User: The target is a bacterial cupin type-2 domain-containing protein, possibly just one domain of it: MKNLFDKKNIDWSKEISEILATGSNVRVERIVSTGQSSPKDFWYDQEEFEWVCVIQGEGIIDWADGARRTLKVGDWVLISPHEKHRVSSTTKEPPCIWLAFFWKE

The starting binder is a nanobody: QVQLQESGGGLVQPGGSLRLSCAASGLTFSYYNMGWFRQAPGKEREFVAMIIYGGSSTDYADSVKGRFTISRDNGKNTVYLQMDSLKPEDTAVYYCAAQFRSFFVSPAPDQYDSWGQGTQVTVSS

Computed backbone of the complex, before any changes:
């Protein structure tokens, strides 16, 4: 049985990522965050496109250019390669569950 | 399964330099944040440096800022620690660690999934 809302693989001390599927240049991840945040000036800069959706809880994504998005359930963003971003906050109760697709052209 | 193998440790005089390497296997290296930790006799393991899986962001313990540089080569599945201006207090076993990428980034050792066996660095005249 496969369910994105499954409560297994929740670790209240750290964020857990599970790969759900892979293809030649793509992976699909389920990510469970429990209130973590990154240091203020620490930015991801990645080669992949990232499409990410919140399916439970809420998360906040910051971009280095000052843009900010609060994602609620059903909200999604597409992050292009080398777009500097970070997750600045997530809910803890309920845990924030993300569905993410990463791919390269 | 993930395996991490450190190399490059040894004996060096104060003010000298060493370059540590950590070769990784059994993982898709480009999906991992990598870190270096160290443990001196009778002390707790402490954070030294980390580098994000994309390679653009790094963090360092205050005690090594400006002297140590972490880098990675995803083509060689290897993370490096360049250690310059070494001091006797840098003497420790140095461990490589790997953390499957996450949105949250932390230097805490319990956030790392896999660990190497360690390599001894001794700074002594």

Where does it sit?

Reply: Numbering runs sequentially along each chain, not by an antibody scheme. The binder's CDR3 puts Phe103 into a hydrophobic pocket formed by target Ile31, Val52, Val87 and Trp98, while its backbone hydrogen-bonds to target Glu15, Ser38 and Tyr44. CDR2 lies along the target loop from Phe42 to Gln46, and CDR1 touches target Arg27. All structures and outcomes here are model-based predictions, untested by experiment.

User: I52V/G54R/F100P would impair predicted recognition of the target. True?

Reply: True, predicted recognition is severely impaired. In the starting design, Ile52 rests on target Phe42 and Tyr44, Gly54 grazes target Asp45, and Phe100 covers target Ser17, Ile19 and Glu29. The variant has no reliable pose. Proline could distort CDR3, but the blame cannot be assigned.

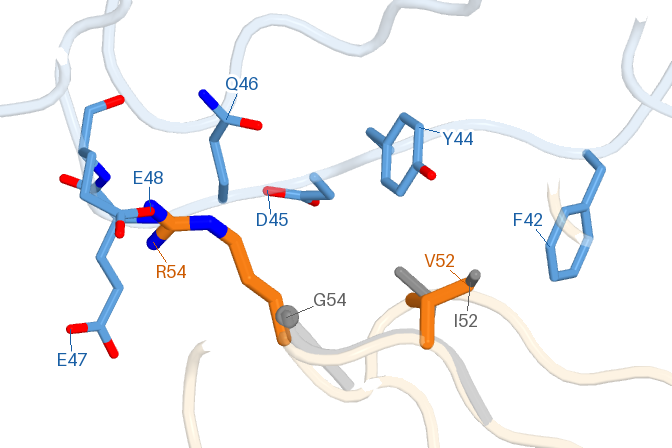
G54R and I52V laid onto the earlier design's pose near target Phe42, Tyr44 and Asp45, with old side chains gray, new ones orange and target residues blue. Throughout, dashed lines are the polar contacts of just the one model drawn; some don't hold up in repeat predictions, and the text doesn't count them.

User: Summarise the predicted binding consequence of F103R.

Reply: Essentially unaltered binding, so the starting design remains the current lead. Arginine keeps the backbone hydrogen bonds and most pocket contacts, losing target Val52 but forming a salt bridge with target Glu50. The charge pairing may offset the lost aromatic ring.

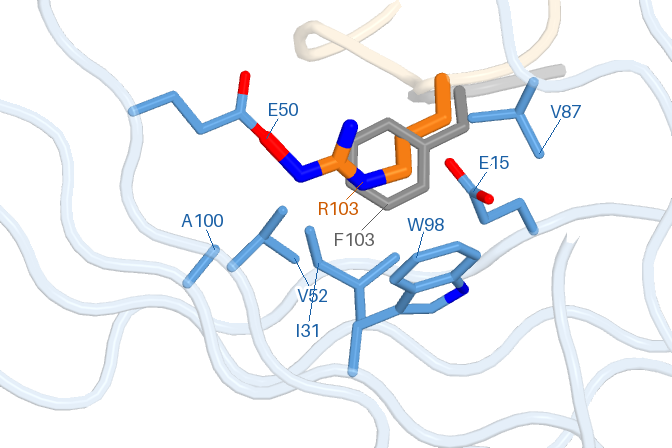
F103R among target Ile31, Glu50, Val52, Val87 and Trp98.

User: What consequence does D113Y have for modelled binding?

Reply: It becomes weaker. The binder's Asp113 forms a salt bridge with target Lys14, which neutral tyrosine cannot do. That is the likely cost, although the variant's placement is too uncertain to inspect.

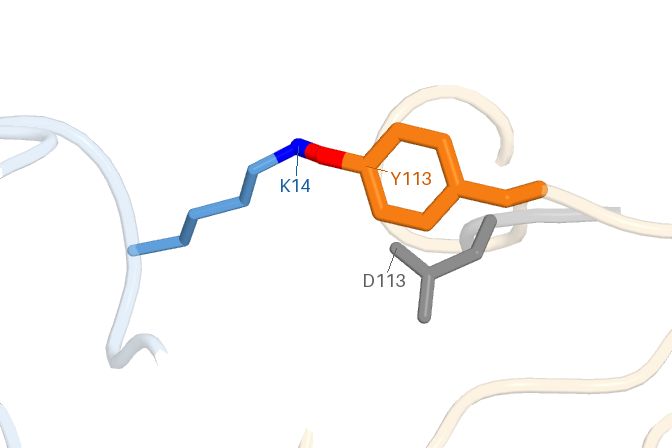
D113Y beside target Lys14.

User: Identify the expected impact of S57G/F100I/V105I on binding strength.

Reply: It is expected to decrease. In the current lead, Ser57 touches target Phe42 and hydrogen-bonds to the target's Trp43 backbone, while Val105 sits against target Phe42 and Tyr44. These positions change along with Phe100, and no dependable pose emerges to tell their effects apart.

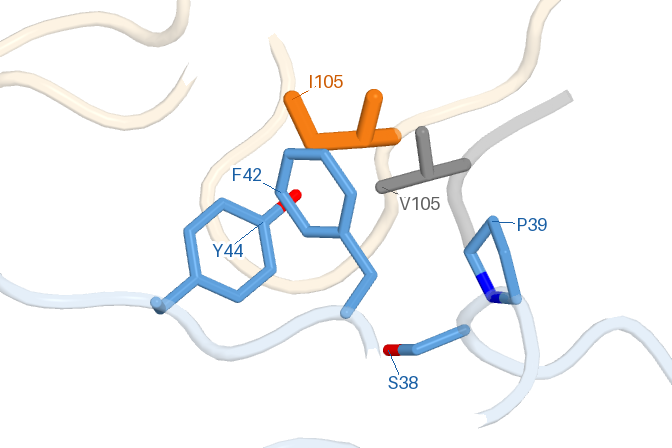
V105I near target Ser38, Pro39, Phe42 and Tyr44.

User: If Y31I/F104M/D113F went in, would the modelled complex be more or less stable?

Reply: Much less stable. The binder gives up the Tyr31 ring against target Arg27, the Phe104 ring against target Glu15, Gln36 and Ser37, and the Asp113 salt bridge. Any of these could matter, and the variant cannot be placed with confidence.

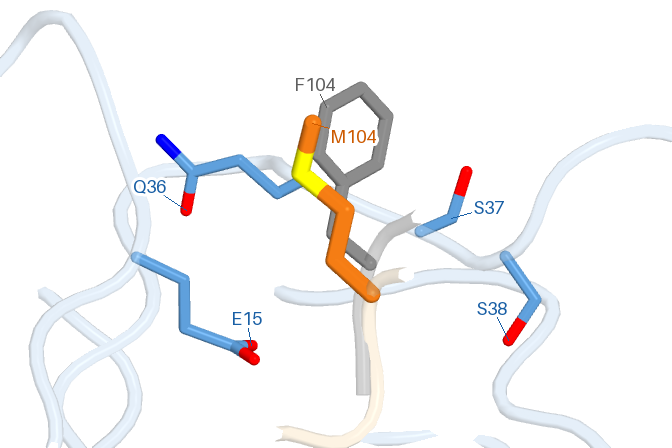
F104M near target Glu15, Gln36, Ser37 and Ser38.

User: Is Q111W predicted to make the binder stickier?

Reply: Yes, much stickier, and this design becomes the current lead. Gln111 hydrogen-bonds to the target's Ser13 backbone and leans on target Lys14. Tryptophan does the same and also spreads over target Glu15 and Gln36. Its broad ring probably suits the aliphatic stems of these polar side chains. Elsewhere, binder Ser56 gains hydrogen bonds to the target's Trp43 and Asp45 backbone, while binder Phe103 loses its bond to target Ser38.

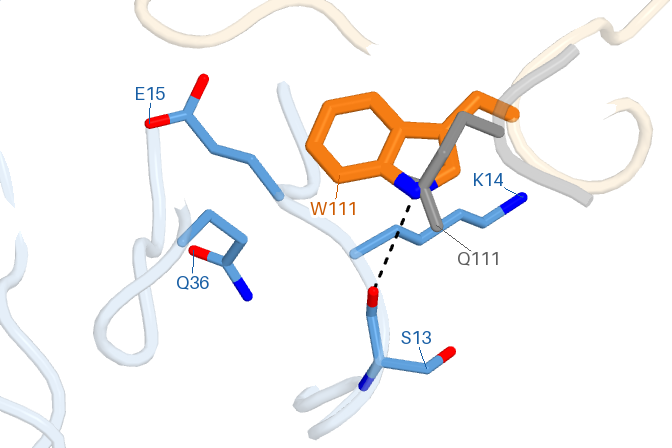
Q111W beside target Ser13, Lys14, Glu15 and Gln36.

User: I52A/S56R/T58F would impair predicted recognition. True?

Reply: Not true; predicted recognition improves, and these mutations join Q111W in the current lead. Ala52 still touches target Phe42 and Tyr44. Arg56 gives up serine's hydrogen bonds but lies against target Asp45 and His82, and Phe58 only brushes target Phe42. Binder Asn33 and Ser57 gain hydrogen bonds to target Tyr44 and the Asp45 backbone, respectively. A positive charge plausibly suits this acidic loop, but no mutation can be credited alone.

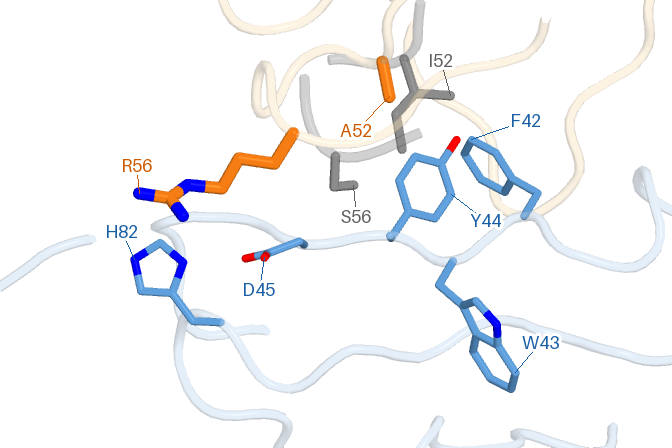
S56R and I52A near target Phe42, Tyr44, Asp45 and His82.

User: Summarise the predicted binding consequence of F103R/V105P/W111Q.

Reply: Greatly reduced binding. Arg103 pairs with target Glu15 but leaves target Val52. Pro105 lacks valine's backbone hydrogen bond to target Ser38, and Gln111 no longer covers target Glu15 and Gln36. Undoing the helpful tryptophan probably accounts for part of the drop.

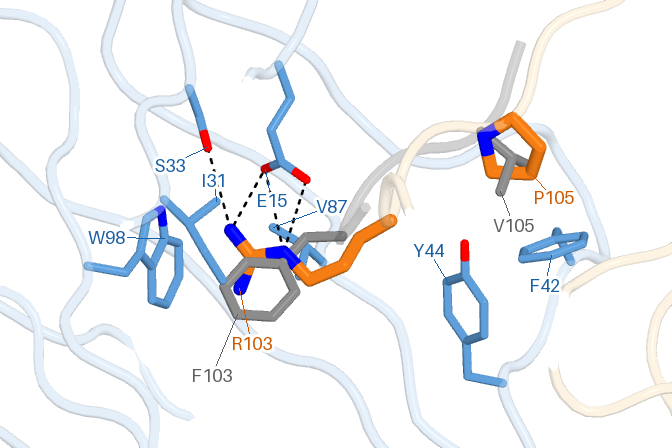
F103R and V105P near target Glu15, Ile31, Phe42, Val87 and Trp98.

User: What consequence does F103R alone have for modelled binding in the current lead?

Reply: Binding becomes weaker. Arginine again trades contact with target Val52 for a salt bridge to target Glu50. That exchange is neutral in the starting design, so its cost seems to depend on the rest of the binder. The contacts do not clearly show why.

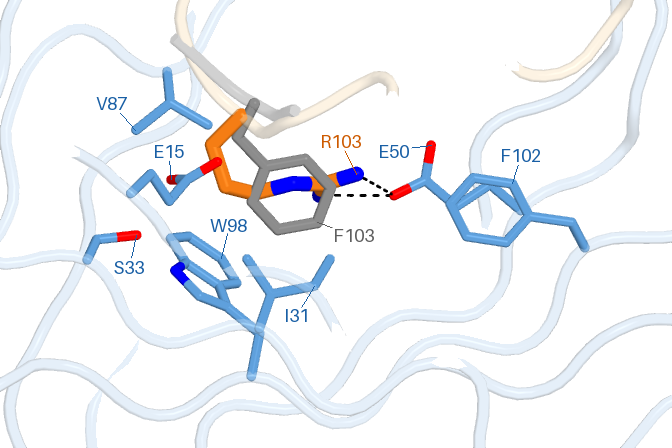
F103R among target Glu15, Ile31, Glu50, Val87 and Trp98.

User: Identify the expected impact of V105P alone on binding strength.

Reply: It is expected to fall sharply. Proline still touches target Pro39 and Phe42, and adds Tyr44, but the backbone hydrogen bond to target Ser38 disappears. Neighbouring binder Phe104 also loses its backbone bond to target Glu15. Proline has no amide hydrogen and restricts the chain, so the damage probably comes through the backbone.

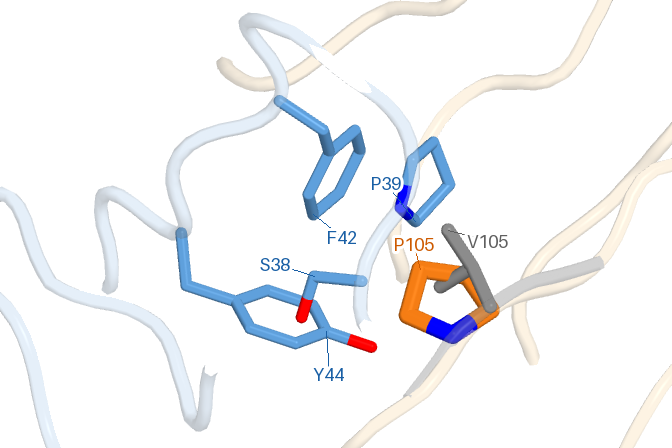
V105P beside target Ser38, Pro39, Phe42 and Tyr44.

User: If Y31F/S57F/F58M went in, would the modelled complex be more or less stable?

Reply: Less stable. In the binder, Phe31 keeps target Arg27 but loses Ile19, and Met58 makes no lasting contact. Phe57 reaches target Asp41 and Phe42 without serine's hydrogen bonds to the target's Trp43 and Asp45 backbone. Binder Met50 and Ala52 also come off target Phe42. A bulky ring at 57 may disturb the fit, though it is not isolated here.

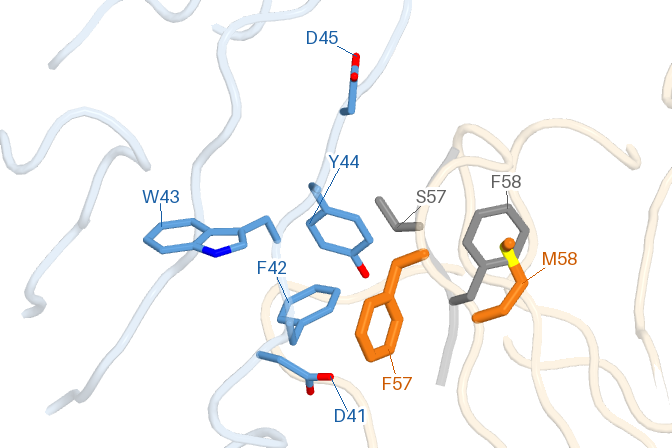
S57F and F58M near target Asp41, Phe42, Trp43 and Asp45.

User: Is R101H predicted to make the binder stickier?

Reply: No, about equally sticky, so it is not carried forward. The binder's Arg101 forms a salt bridge with target Glu50 but sits near the positive target Arg27. Histidine gives up both attraction and repulsion, hydrogen-bonds to target Arg27 and Glu29, and stays against target Phe102. These changes appear to cancel.

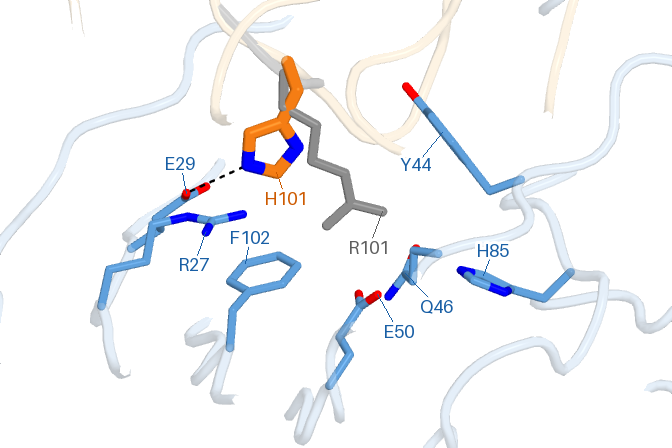
R101H among target Arg27, Glu29, Glu50 and Phe102.

User: S102G would impair predicted recognition. True?

Reply: Not true; predicted recognition stays steady, and the current lead keeps serine. The binder's Ser102 hydrogen-bonds to target Tyr44 through its backbone, as glycine does too. The side chain apparently adds little.

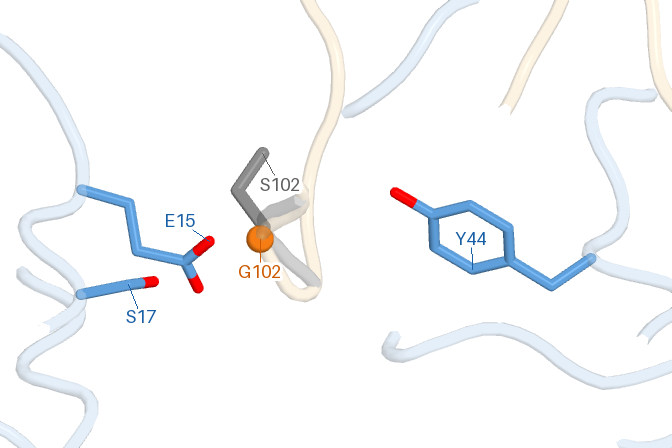
S102G near target Glu15, Ser17 and Tyr44.

User: Summarise the predicted binding consequence of Y53L/R56F/F104W.

Reply: Greatly reduced binding. The binder's Tyr53 lies on target Tyr44 and Gln46 and hydrogen-bonds to Gln46 and Glu48, whereas leucine scarcely reaches Glu48. Phe56 puts an uncharged ring beside target Asp45 and Glu47. Trp104 keeps most of phenylalanine's neighbours, but its hydrogen bond to target Glu15 no longer comes from the backbone. Losing Tyr53's contacts is a plausible cause, without proof.

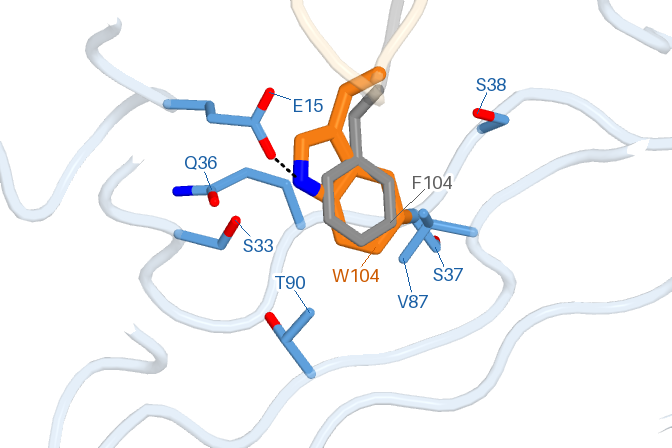
F104W among target Glu15, Gln36, Ser37, Val87 and Thr90.

User: What consequence does P107Y have for modelled binding?

Reply: Essentially none, so it is left out. The binder's Pro107 has no steady contact with the target. Tyrosine reaches target Pro39, but binder Asp59 loses its hold on that residue, so one contact may simply replace another.

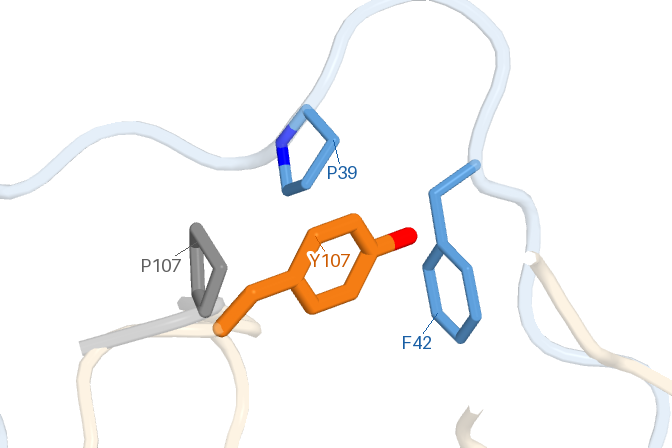
P107Y near target Pro39 and Phe42.

User: Identify the expected impact of S57D/D59T/S102Y on binding strength.

Reply: A steep decrease is expected, with no trustworthy pose. In the current lead, Ser57 bonds to the target's loop backbone, Asp59 touches target Pro39, and Ser102 bonds to target Tyr44. Aspartate at 57 could be repelled by that acidic loop, and tyrosine could crowd position 102, but both ideas are conjecture.

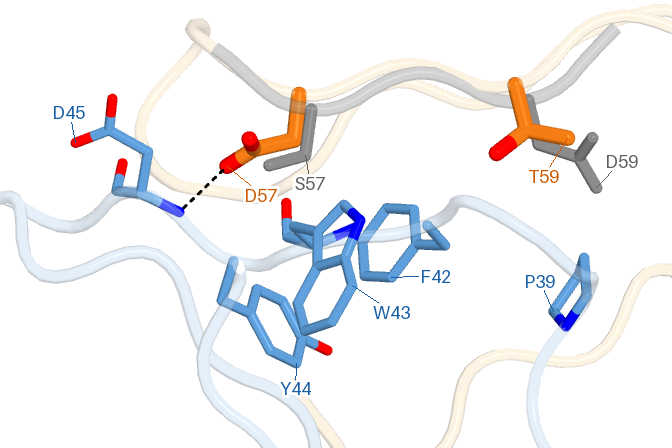
S57D and D59T near target Pro39, Phe42, Trp43 and Asp45.

User: If Y53F/R101Y/F104Y went in, would the modelled complex be more or less stable?

Reply: Much less stable. The binder's Phe53 keeps its ring contacts but has no hydroxyl for target Gln46 and Glu48. Tyr101 loses the salt bridge to target Glu50. Tyr104 no longer touches the target stretch from Val87 to Thr90, perhaps because its hydroxyl does not fit there. Their individual shares are unknown.

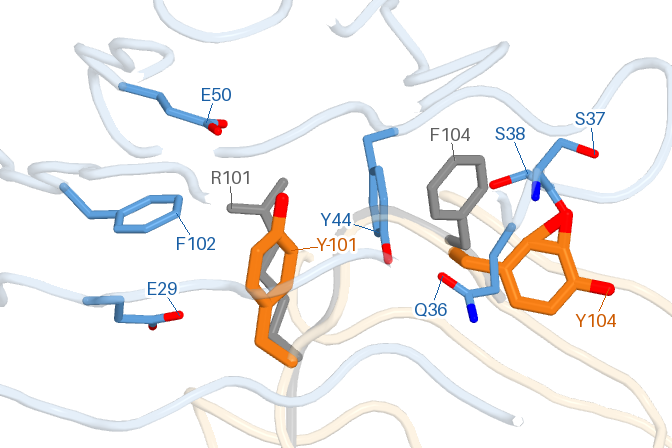
F104Y and R101Y near target Gln36, Ser37, Tyr44, Glu50 and Phe102.

User: Is Y31S predicted to make the binder stickier?

Reply: No, less sticky. The binder's Tyr31 rests against target Ile19 and Arg27, while serine makes no steady contact. Binder Tyr53, Phe100 and Arg101 also lose some packing, suggesting that the ring helps seat this edge of the interface.

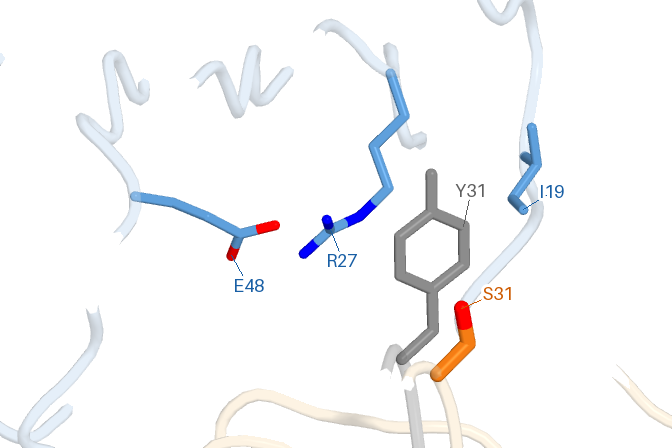
Y31S near target Ile19, Arg27 and Glu48.

User: G54H would impair predicted recognition. True?

Reply: Not true; predicted recognition improves, making this the current lead. Glycine only grazes target Asp45, whereas histidine nestles against target Tyr44, Asp45 and Gln46 and hydrogen-bonds to the Asp45 backbone. Binder Arg56 also gains a salt bridge and a hydrogen bond to Asp45, though binder Ser57 loses its bond there. The polar ring seems to fill unused space along the loop.

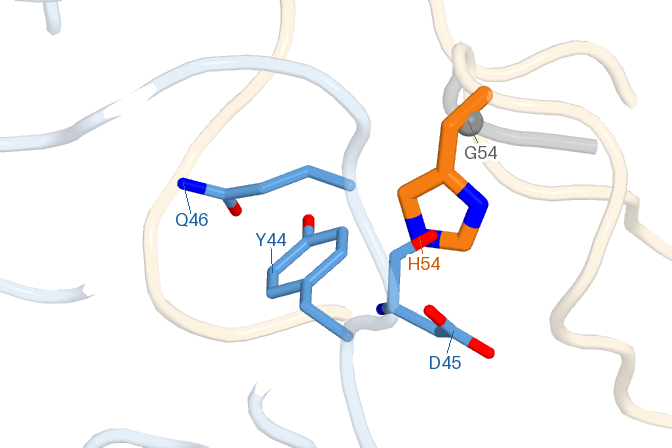
G54H against target Tyr44, Asp45 and Gln46.

User: Which design is best overall?

Reply: The one carrying I52A/G54H/S56R/T58F/Q111W, which has a confidently modelled interface and is predicted to bind far better than the start: QVQLQESGGGLVQPGGSLRLSCAASGLTFSYYNMGWFRQAPGKEREFVAMIAYHGRSFDYADSVKGRFTISRDNGKNTVYLQMDSLKPEDTAVYYCAAQFRSFFVSPAPDWYDSWGQGTQVTVSS

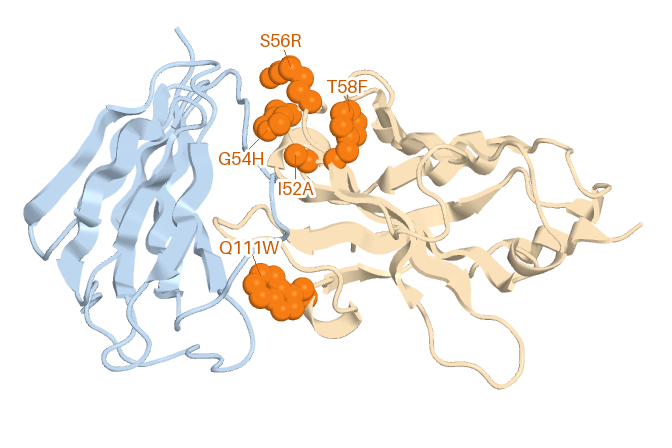
The whole final complex, with the target pale blue, the binder pale orange and side chains that differ from the start as orange spheres.

User: What does this target want from a binder?

Reply: In CDR3, the predictions favor Phe103 in the target's hydrophobic pocket and a backbone free to hydrogen-bond with target Glu15, Ser38 and Tyr44. They favor tryptophan at 111, covering target Lys14, Glu15 and Gln36, and aspartate at 113. Keeping Phe100 and Phe104 looks prudent, although they change only alongside other mutations.

Along the target's acidic loop, they favor histidine at binder position 54 and, on less direct evidence, Tyr53, Arg56 and a small Ser57 able to form hydrogen bonds. In CDR1, they favor tyrosine at 31, against target Ile19 and Arg27.

Binder positions 101, 102 and 107 tolerate histidine, glycine and tyrosine, respectively, without predicted gain. The predictions argue against proline at 105, serine at 31, tyrosine at 113 and arginine at 103, which at best breaks even despite its salt bridge.